Student: What catches my eye on this target is a glutamate near the very end of its last helix, a negative charge close to a strand rich in tyrosines. The target is a DUF302 domain-containing protein from unclassified Thermoplasmatales, and the binder is a nanobody.
Target sequence: MPDGLYYREFASPFEKVLEDVKSKLVDSGFTVFAVIDHRKAAASVGMDMFPATVIIFGNPAGGTNLMKESPTMAIDMPSRILVLGNGATKVFFNKMEYVKERHSPGEKSEIGSKFDLKVIGLLESLA
Starting nanobody, our first template: QVQLVESGGGLVQAGGSLRLSCAASESITNYKVMGWFRQAPGPEREFVATILTSRPITYYRNSVKGRFTISRDNAKNTVYLQMNNMKPEDTAVYYCAAFGNYDTVFSQEGGYWGQGTQVTVSS

Predicted complex (target, then binder):
């Protein structure tokens, strides 16, 4: 397991988990900025791929404060969730505290931990 | 209402270790997050460590990372805080807390709190 990833496996099919994650994010007050469908992208060049969809999401107010502390954070923002259908459906979350450490080692702010607990909480609440 | 009772506080030399325990009067799985907070002289109680009851997912205050470890035993309805390499700035009253919602942990709203246990680190 790569460092900095939250991980959870689901019994539900890929399409249901993807929709549930998107819905839960919006219901929790996040903005979904983009959805990147890697399988669709592969198909556009004639290639097969397992379902893999990245949800790019965040909260502009919180994200702005992080970027003002460490401007290079902008290359790694907004936050990302991967829904993966290679076998059982899996959800990965790119933890903000790990990303923040890349740009500001030793920074004492709890903003990343607060954000991560909110996101992990909503992902843990899915059926 | 859950009752939380902390134990294991006391006096320790700098560089020493203490282990805090928090006994819950009901299953800790009735809550989403268990945590330790601390209050030194001053107006604010600060976050120290949290652990989810469903899975052992933890978060730590940056100043205690690598020194403190939160753990839980769901069968014993108990949460622990192992505190190693203690420093004088760790001196505080330590509180155990239980939260029914992930969103309210850092605001501390809606939490159920123990009475606290004093930890003093001498230099």
């Amino acid at each position: 397991m790569p460092d900095g990833l939250y991980y959870r496996e689901f019994a539900s099919p890929f399409e249901k988990v993807l929709e549930d994650v998107k819905s839960k994010l919006v219901d929790s007050g996040f903005t979904v900025f983009a959805v990147i469908d890697h399988r669709k992208a592969a198909a556009s060049v004639g290639m097969d791929m397992f379902p893999a969809t990245v949800i790019i999401f965040g909260n502009p107010a919180g994200g702005t404060n992080l970027m003002k502390e460490s401007p290079t954070m902008a290359i790694d923002m907004p936050s990302r969730i991967l829904v993966l259908g290679n076998g059982a459906t899996k959800v990965f979350f790119n933890k903000m505290e790990y990303v923040k450490e890349r740009h500001s080692p030793g920074e004492k702010s709890e903003i990343g931990s607060k954000f991560d607990l909110k996101v992990i909480g909503l992902l843990e609440s899915l059926a | 209402q859950v009752q939380l009772v902390e134990s294991g506080g006391g006096l320790v030399q700098a560089g020493g270790s203490l282990r805090l325990s928090c006994a819950a009067s009901e299953s800790i799985t009735n809550y989403k997050v268990m945590g330790w907070f601390r209050q030194a002289p001053g107006p604010e109680r600060e976050f120290v460590a949290t652990i989810l009851t469903s899975r052992p997912i933890t978060y730590y205050r940056n100043s205690v990372k690598g020194r403190f470890t939160i753990s839980r035993d769901n069968a014993k309805n108990t949460v622990y805080l192992q505190m190693n390499n203690m420093k004088p700035e760790d001196t505080a009253v330590y509180y155990c807390a239980a939260f029914g919602n992930y969103d309210t942990v850092f605001s501390q709203e809606g939490g159920y709190w123990g009475q606290g246990t004093q930890v003093t680190v001498s230099s």

Tutor: That glutamate is the target's E124. Numbers run straight along each chain, not by an antibody scheme. Poses and outcomes alike are computed: we have predicted shifts in binding, not measured ones. In the starting model, binder R55 forms a salt bridge with E124 and hydrogen-bonds to target Y6 and the backbone of Y7. Binder I57 and Y59 lie against target I120, and the CDR3 residues Y102, V105 and F106 cover the helix around target L117 and G121.

Student: Binder S54, in CDR2, also hydrogen-bonds to E124. What does the swap S54N do?

Tutor: The mutant scores below the template, so S54 stays. N54 has no lasting contact with the target in the model, and the hydrogen bond to E124 is gone. Asparagine is still polar but bulkier, and may not fit the same spot. Binder K65 also loses its salt bridge with target E97, and I57 its contact with I120.

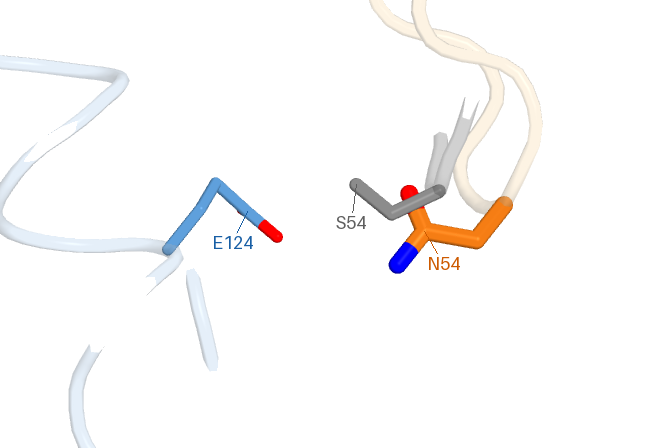
S54N on the binder, with target E124; old side chain gray, new one orange, target residue blue. Only one of the repeated predictions is pictured each time, with dashes for its possible hydrogen bonds; the description keeps to bonds found in a majority of the models.

Student: Next is Y102H, in CDR3, where the tyrosine rests against target G121.

Tutor: This swap is strongly disfavored by the calculation, and the template is unchanged. The model gives no trustworthy placement for H102, so there are no new contacts to compare. A plausible reason is that histidine is smaller and more polar than tyrosine, and so covers the helix surface less well.

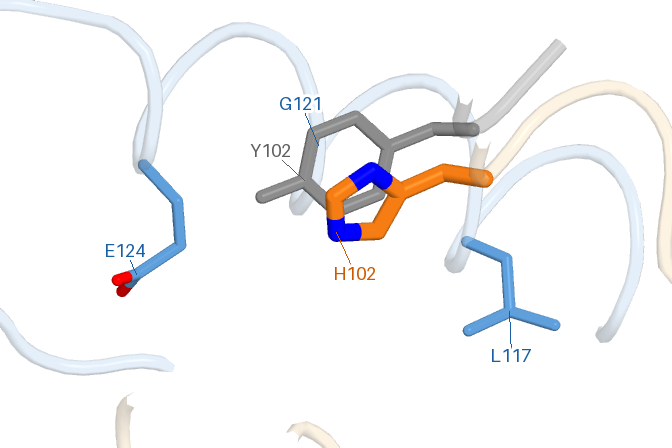
Y102H on the binder, with target L117, G121 and E124.

Student: And K32H? That CDR1 lysine has no lasting contact with the target.

Tutor: It is expected to hurt, so K32 stays. The mutant's pose is again too uncertain to read, and the old lysine touched nothing steadily, so the contacts don't explain the loss.

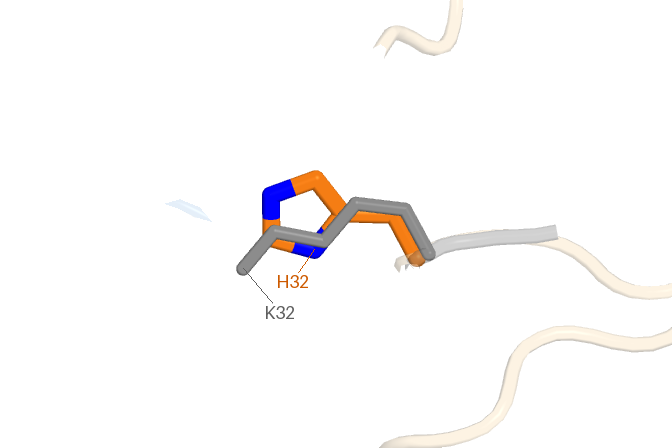
K32H on the binder, with no target residue close enough to be drawn.

Student: What about I57L, in CDR2? Isoleucine there touches target Y6 and I120.

Tutor: The swap is favored, and L57 enters the template. Leucine keeps Y6 but trades I120 for E124. Around it, binder Y102 now reaches I120, L52 meets E124 and Y59 meets target K95, while S54 loses its hydrogen bond to E124 and F47 its contact with target E110. The two side chains are equally greasy and equal in size, so the different branching may simply fit better.

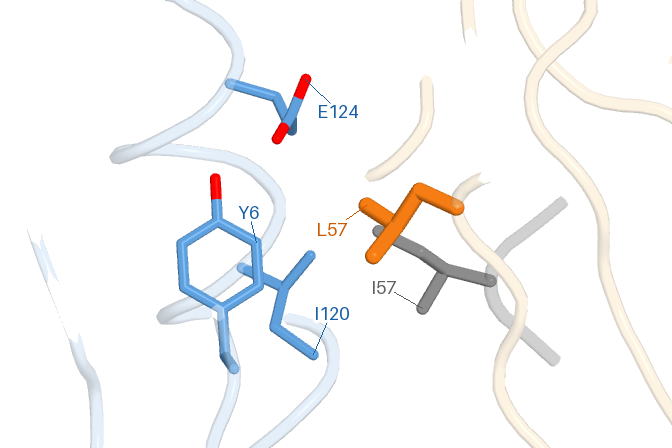
I57L on the binder, with target Y6, I120 and E124.

Student: Now R55Y. The arginine holds E124, Y6 and the backbone of Y7, though it also sits near target R8, a like charge.

Tutor: A large predicted loss, so R55 remains. No reliable pose comes out for Y55. Tyrosine has no positive charge to pair with E124, which probably matters more than any relief from R8.

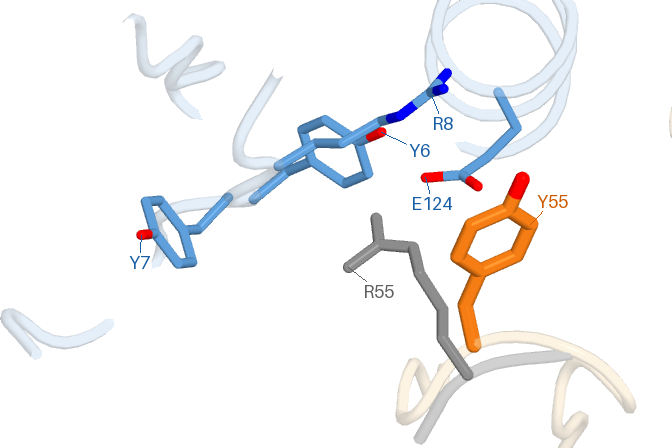
R55Y on the binder, laid onto the earlier design's pose, with target Y6, Y7, R8 and E124.

Student: Would a polar, uncharged side chain do better there, as in R55Q?

Tutor: This mutant also scores below the template, though the drop is smaller. Q55 keeps only a contact with Y6; the salt bridge and both hydrogen bonds disappear. The whole pose shifts, and binder L52 and L57 let go of E124. As with tyrosine, the missing positive charge is a likely cause.

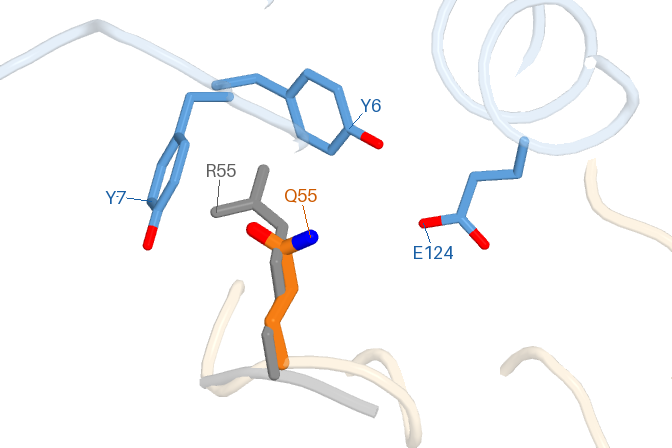
R55Q, with the old binder laid onto the new pose, and target Y6, Y7 and E124.

Student: Then a pair: L52F in CDR2, where leucine touches E124, and G100S in CDR3, where glycine touches nothing steadily.

Tutor: Together they are expected to help, and both join the template. F52 spreads over target L117, I120 and E124, while S100 still has no lasting contact. Binder F47 gains L117 and a backbone hydrogen bond to E110, and Y102 gives up L117 and I120. The larger aromatic ring may cover more of the helix, but the pair alone can't tell us which swap earns the gain.

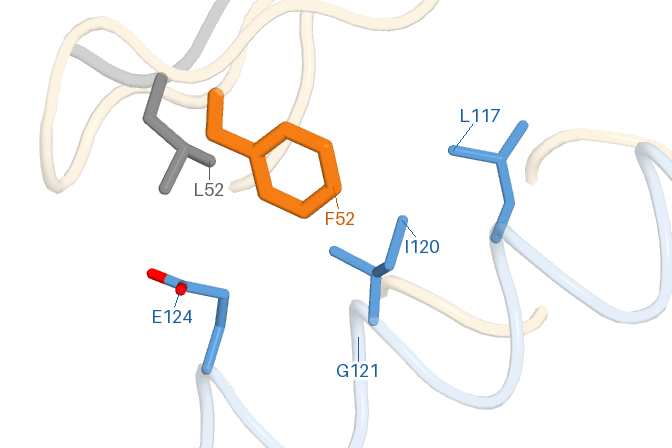
L52F on the binder, with target L117, I120, G121 and E124.

Student: P56G sits in the same CDR2 loop, between R55 and L57, without touching the target. Does it matter?

Tutor: It does: the mutant scores above the template, and G56 is carried forward. No direct contact accounts for this. Glycine is more flexible than proline, so the loop may settle more easily, but that is only an inference.

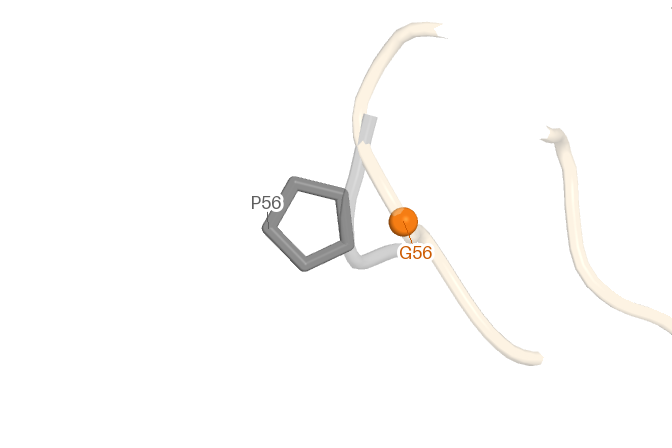
P56G on the binder, with no target residue close enough to be drawn.

Student: Next, D103S, beside Y102 in CDR3. The aspartate has no lasting contact in this model.

Tutor: A predicted loss, so D103 stays. S103 makes no lasting contact either, so the contacts leave the result unexplained. The swap does remove a negative charge, and the target's K24 is nearby.

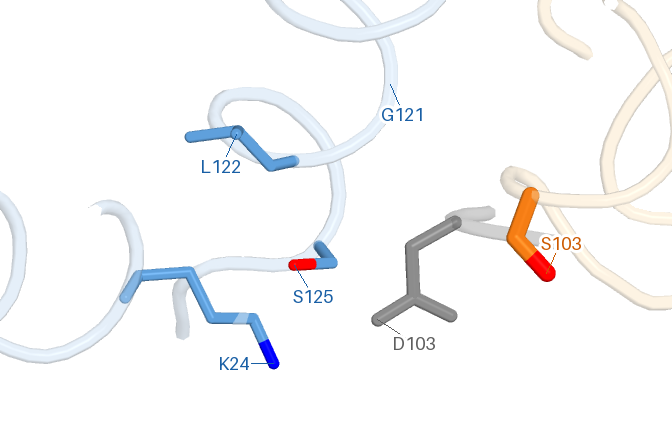
D103S on the binder, with target K24, G121, L122 and S125.

Student: Three at once now: V33A in CDR1, S54K in CDR2 and G111A in CDR3. None of the old residues has a steady contact.

Tutor: The trio is favored by the calculation, and all three enter the template. A33 and A111 still touch nothing steadily, and K54 lies near target R8, a like charge that should not help by itself. Binder N62 gains a hydrogen bond to the backbone of target S109. Nothing here separates the three, so none can take the credit.

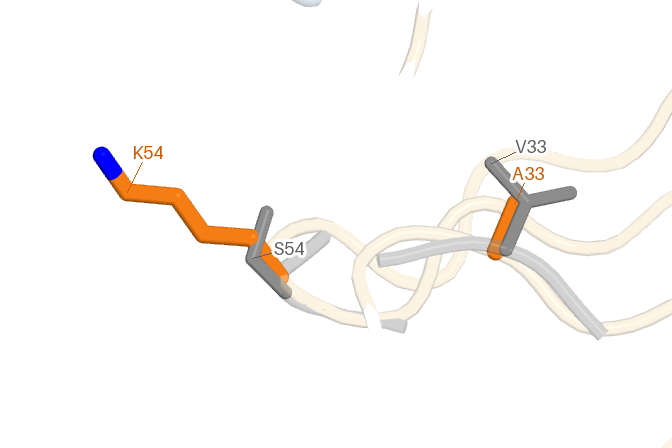
S54K and V33A on the binder, with no target residue close enough to be drawn.

Student: Back to position 103 with D103E. In the current template, D103 forms a salt bridge with K24 and touches target S125.

Tutor: It scores level with the template, which keeps D103. E103 holds the salt bridge, hydrogen-bonds to S125 and reaches target L122, while N62 loses its bond to the S109 backbone. Both side chains are negative, which may be why little changes.

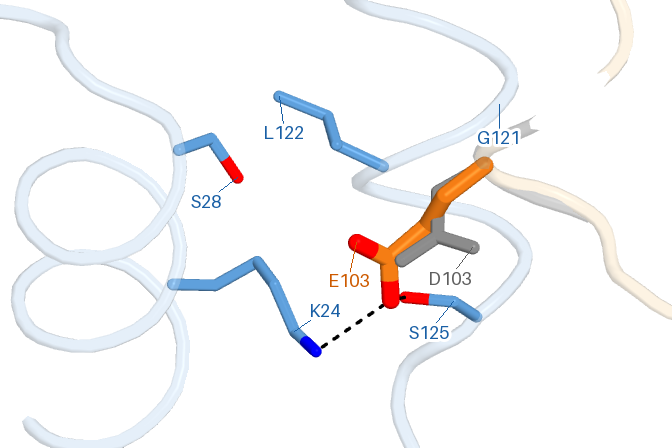
D103E on the binder, with target K24, S28, G121, L122 and S125.

Student: What if F52L puts the leucine back at position 52?

Tutor: The calculation disfavors it heavily, so F52 stays. The phenylalanine lies against I120, G121 and E124; L52 keeps none of these and touches only L117. F47 also loses L117. A smaller side chain without the ring probably covers too little. This single swap shows that the phenylalanine matters in the present template.

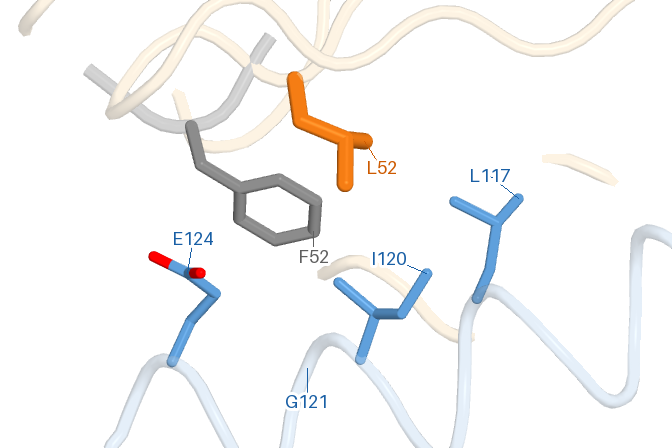
F52L on the binder, with target L117, I120, G121 and E124.

Student: Another trio: T29S in CDR1, plus D103E and Q108G in CDR3. T29 and Q108 have no steady contacts.

Tutor: No real change is predicted, and the template stands. This time E103 loses K24 and S125, and S29 and G108 touch nothing steadily. N62 lets go of E97 and the backbones of E107 and S109, while F52 and F106 pick up new contacts. Those shifts may offset one another.

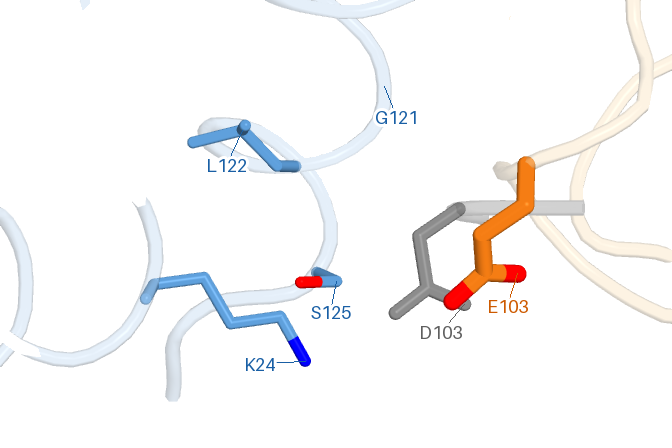
D103E on the binder, with target K24, G121, L122 and S125.

Student: Y59R is bolder. Y59 touches S113, D116, L117 and I120, and hydrogen-bonds to D116.

Tutor: It is expected to hurt badly, so Y59 stays. R59 does form salt bridges with E97 and D116 and still touches L117 and I120. But it loses S113 and comes close to K95, a like charge. New salt bridges evidently don't make up for the lost aromatic ring in this prediction.

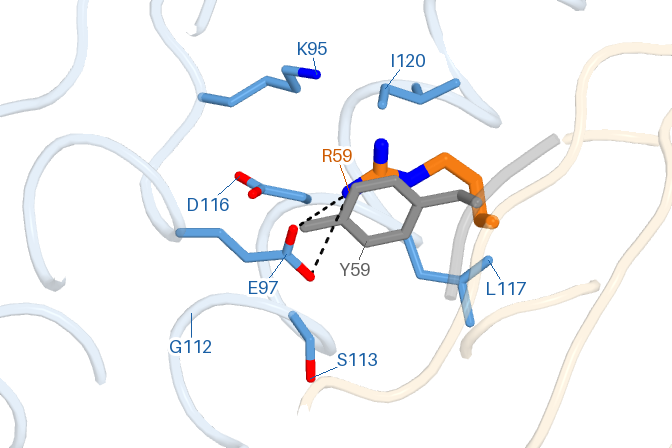
Y59R on the binder, with target K95, E97, G112, S113, D116, L117 and I120.

Student: And Y102N with D103N? Y102 now touches E124 and S125.

Tutor: The pair scores far below the template, and neither is kept. N102 and N103 have no lasting contacts, so the ring's contacts and the salt bridge to K24 both vanish. Losing an aromatic and a negative charge together is a reasonable explanation, but the pair doesn't divide the blame.

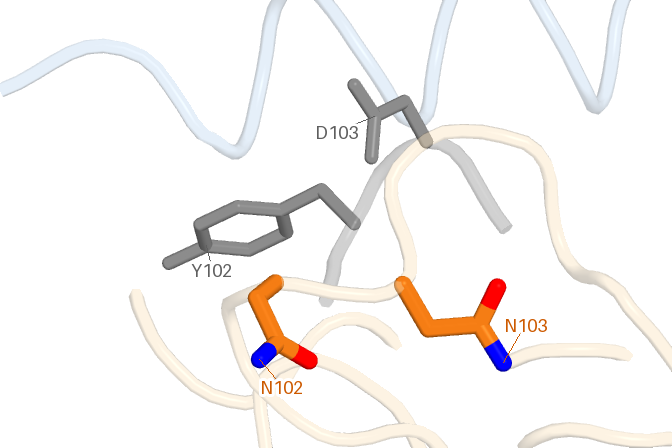
D103N and Y102N, with the old binder laid onto the new pose and no target residue close enough to be drawn.

Student: Now I28L in CDR1, T58K in CDR2 and D103E. Positions 28 and 58 touch nothing steadily.

Tutor: The mutant comes out even with the template, which is unchanged. L28 and K58 stay out of contact, and E103 again pairs with K24 and touches L122 and S125. Swaps away from the interface, plus one that keeps its charge, would plausibly alter little.

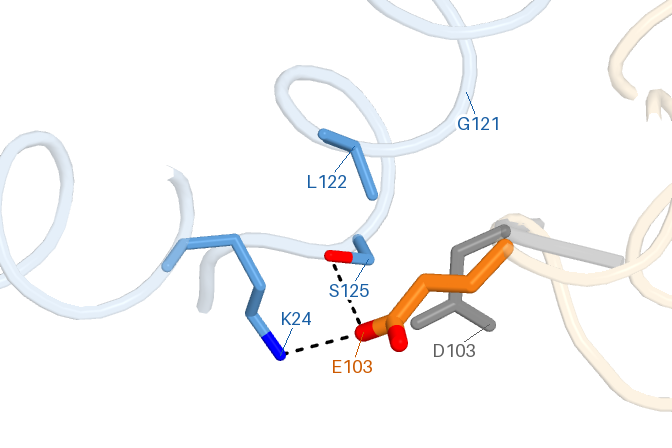
D103E on the binder, with target K24, G121, L122 and S125.

Student: Last, T58K with Q108G.

Tutor: Again there is no clear predicted difference, and the template holds. Neither new residue has a lasting contact. N62 loses E97 and its bonds to the E107 and S109 backbones, while F52 gains L117 and F106 gains E110 and S113, so gains and losses may balance.

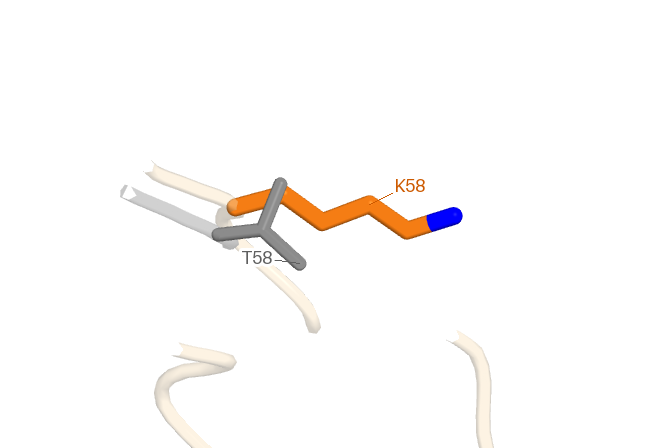
T58K on the binder, with no target residue close enough to be drawn.

Student: So which design ends up best?

Tutor: The template after the V33A, S54K and G111A trio, which also carries I57L, L52F, G100S and P56G. It scores far above the starting nanobody in the predictions.
Final design: QVQLVESGGGLVQAGGSLRLSCAASESITNYKAMGWFRQAPGPEREFVATIFTKRGLTYYRNSVKGRFTISRDNAKNTVYLQMNNMKPEDTAVYYCAAFSNYDTVFSQEGAYWGQGTQVTVSS

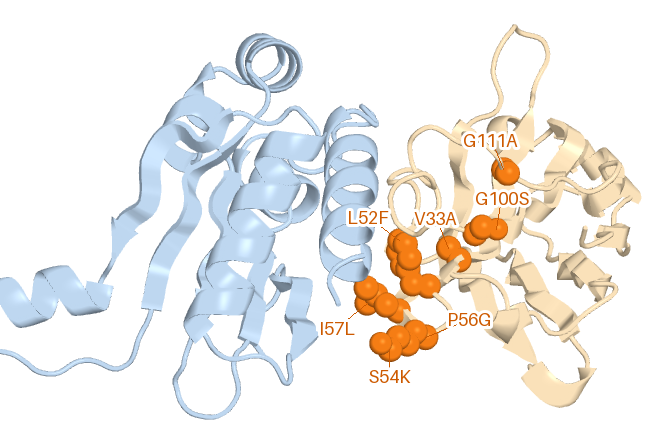
The whole final complex, target pale blue and binder pale orange, with the side chains that differ from the start as orange spheres.

Student: What does this target want from a binder, then?

Tutor: The predictions favor an arginine at 55, facing E124, Y6 and the Y7 backbone; both uncharged replacements lose. Around the helix they favor aromatics: phenylalanine at 52, and tyrosine at 59 and 102. At 57, leucine is preferred to isoleucine.

Student: And position 103?

Tutor: Keep it acidic, near K24. Aspartate and glutamate come out level, while serine loses. Asparagine was tried only alongside Y102N, so its own effect is unknown. The salt bridge isn't the whole story, since one glutamate mutant loses it and still holds level.

Student: What should I avoid?

Tutor: Avoid small or polar stand-ins for those aromatics, and don't expect a new charge to replace a ring, as Y59R shows. Position 54 is less clear: asparagine scores below serine, but lysine came in with two other swaps. Glycine at 56 helps without touching the target, so loop residues deserve testing too. F47, N62, V105 and F106 also line the modelled interface, but no swap tested them, so their importance remains a guess.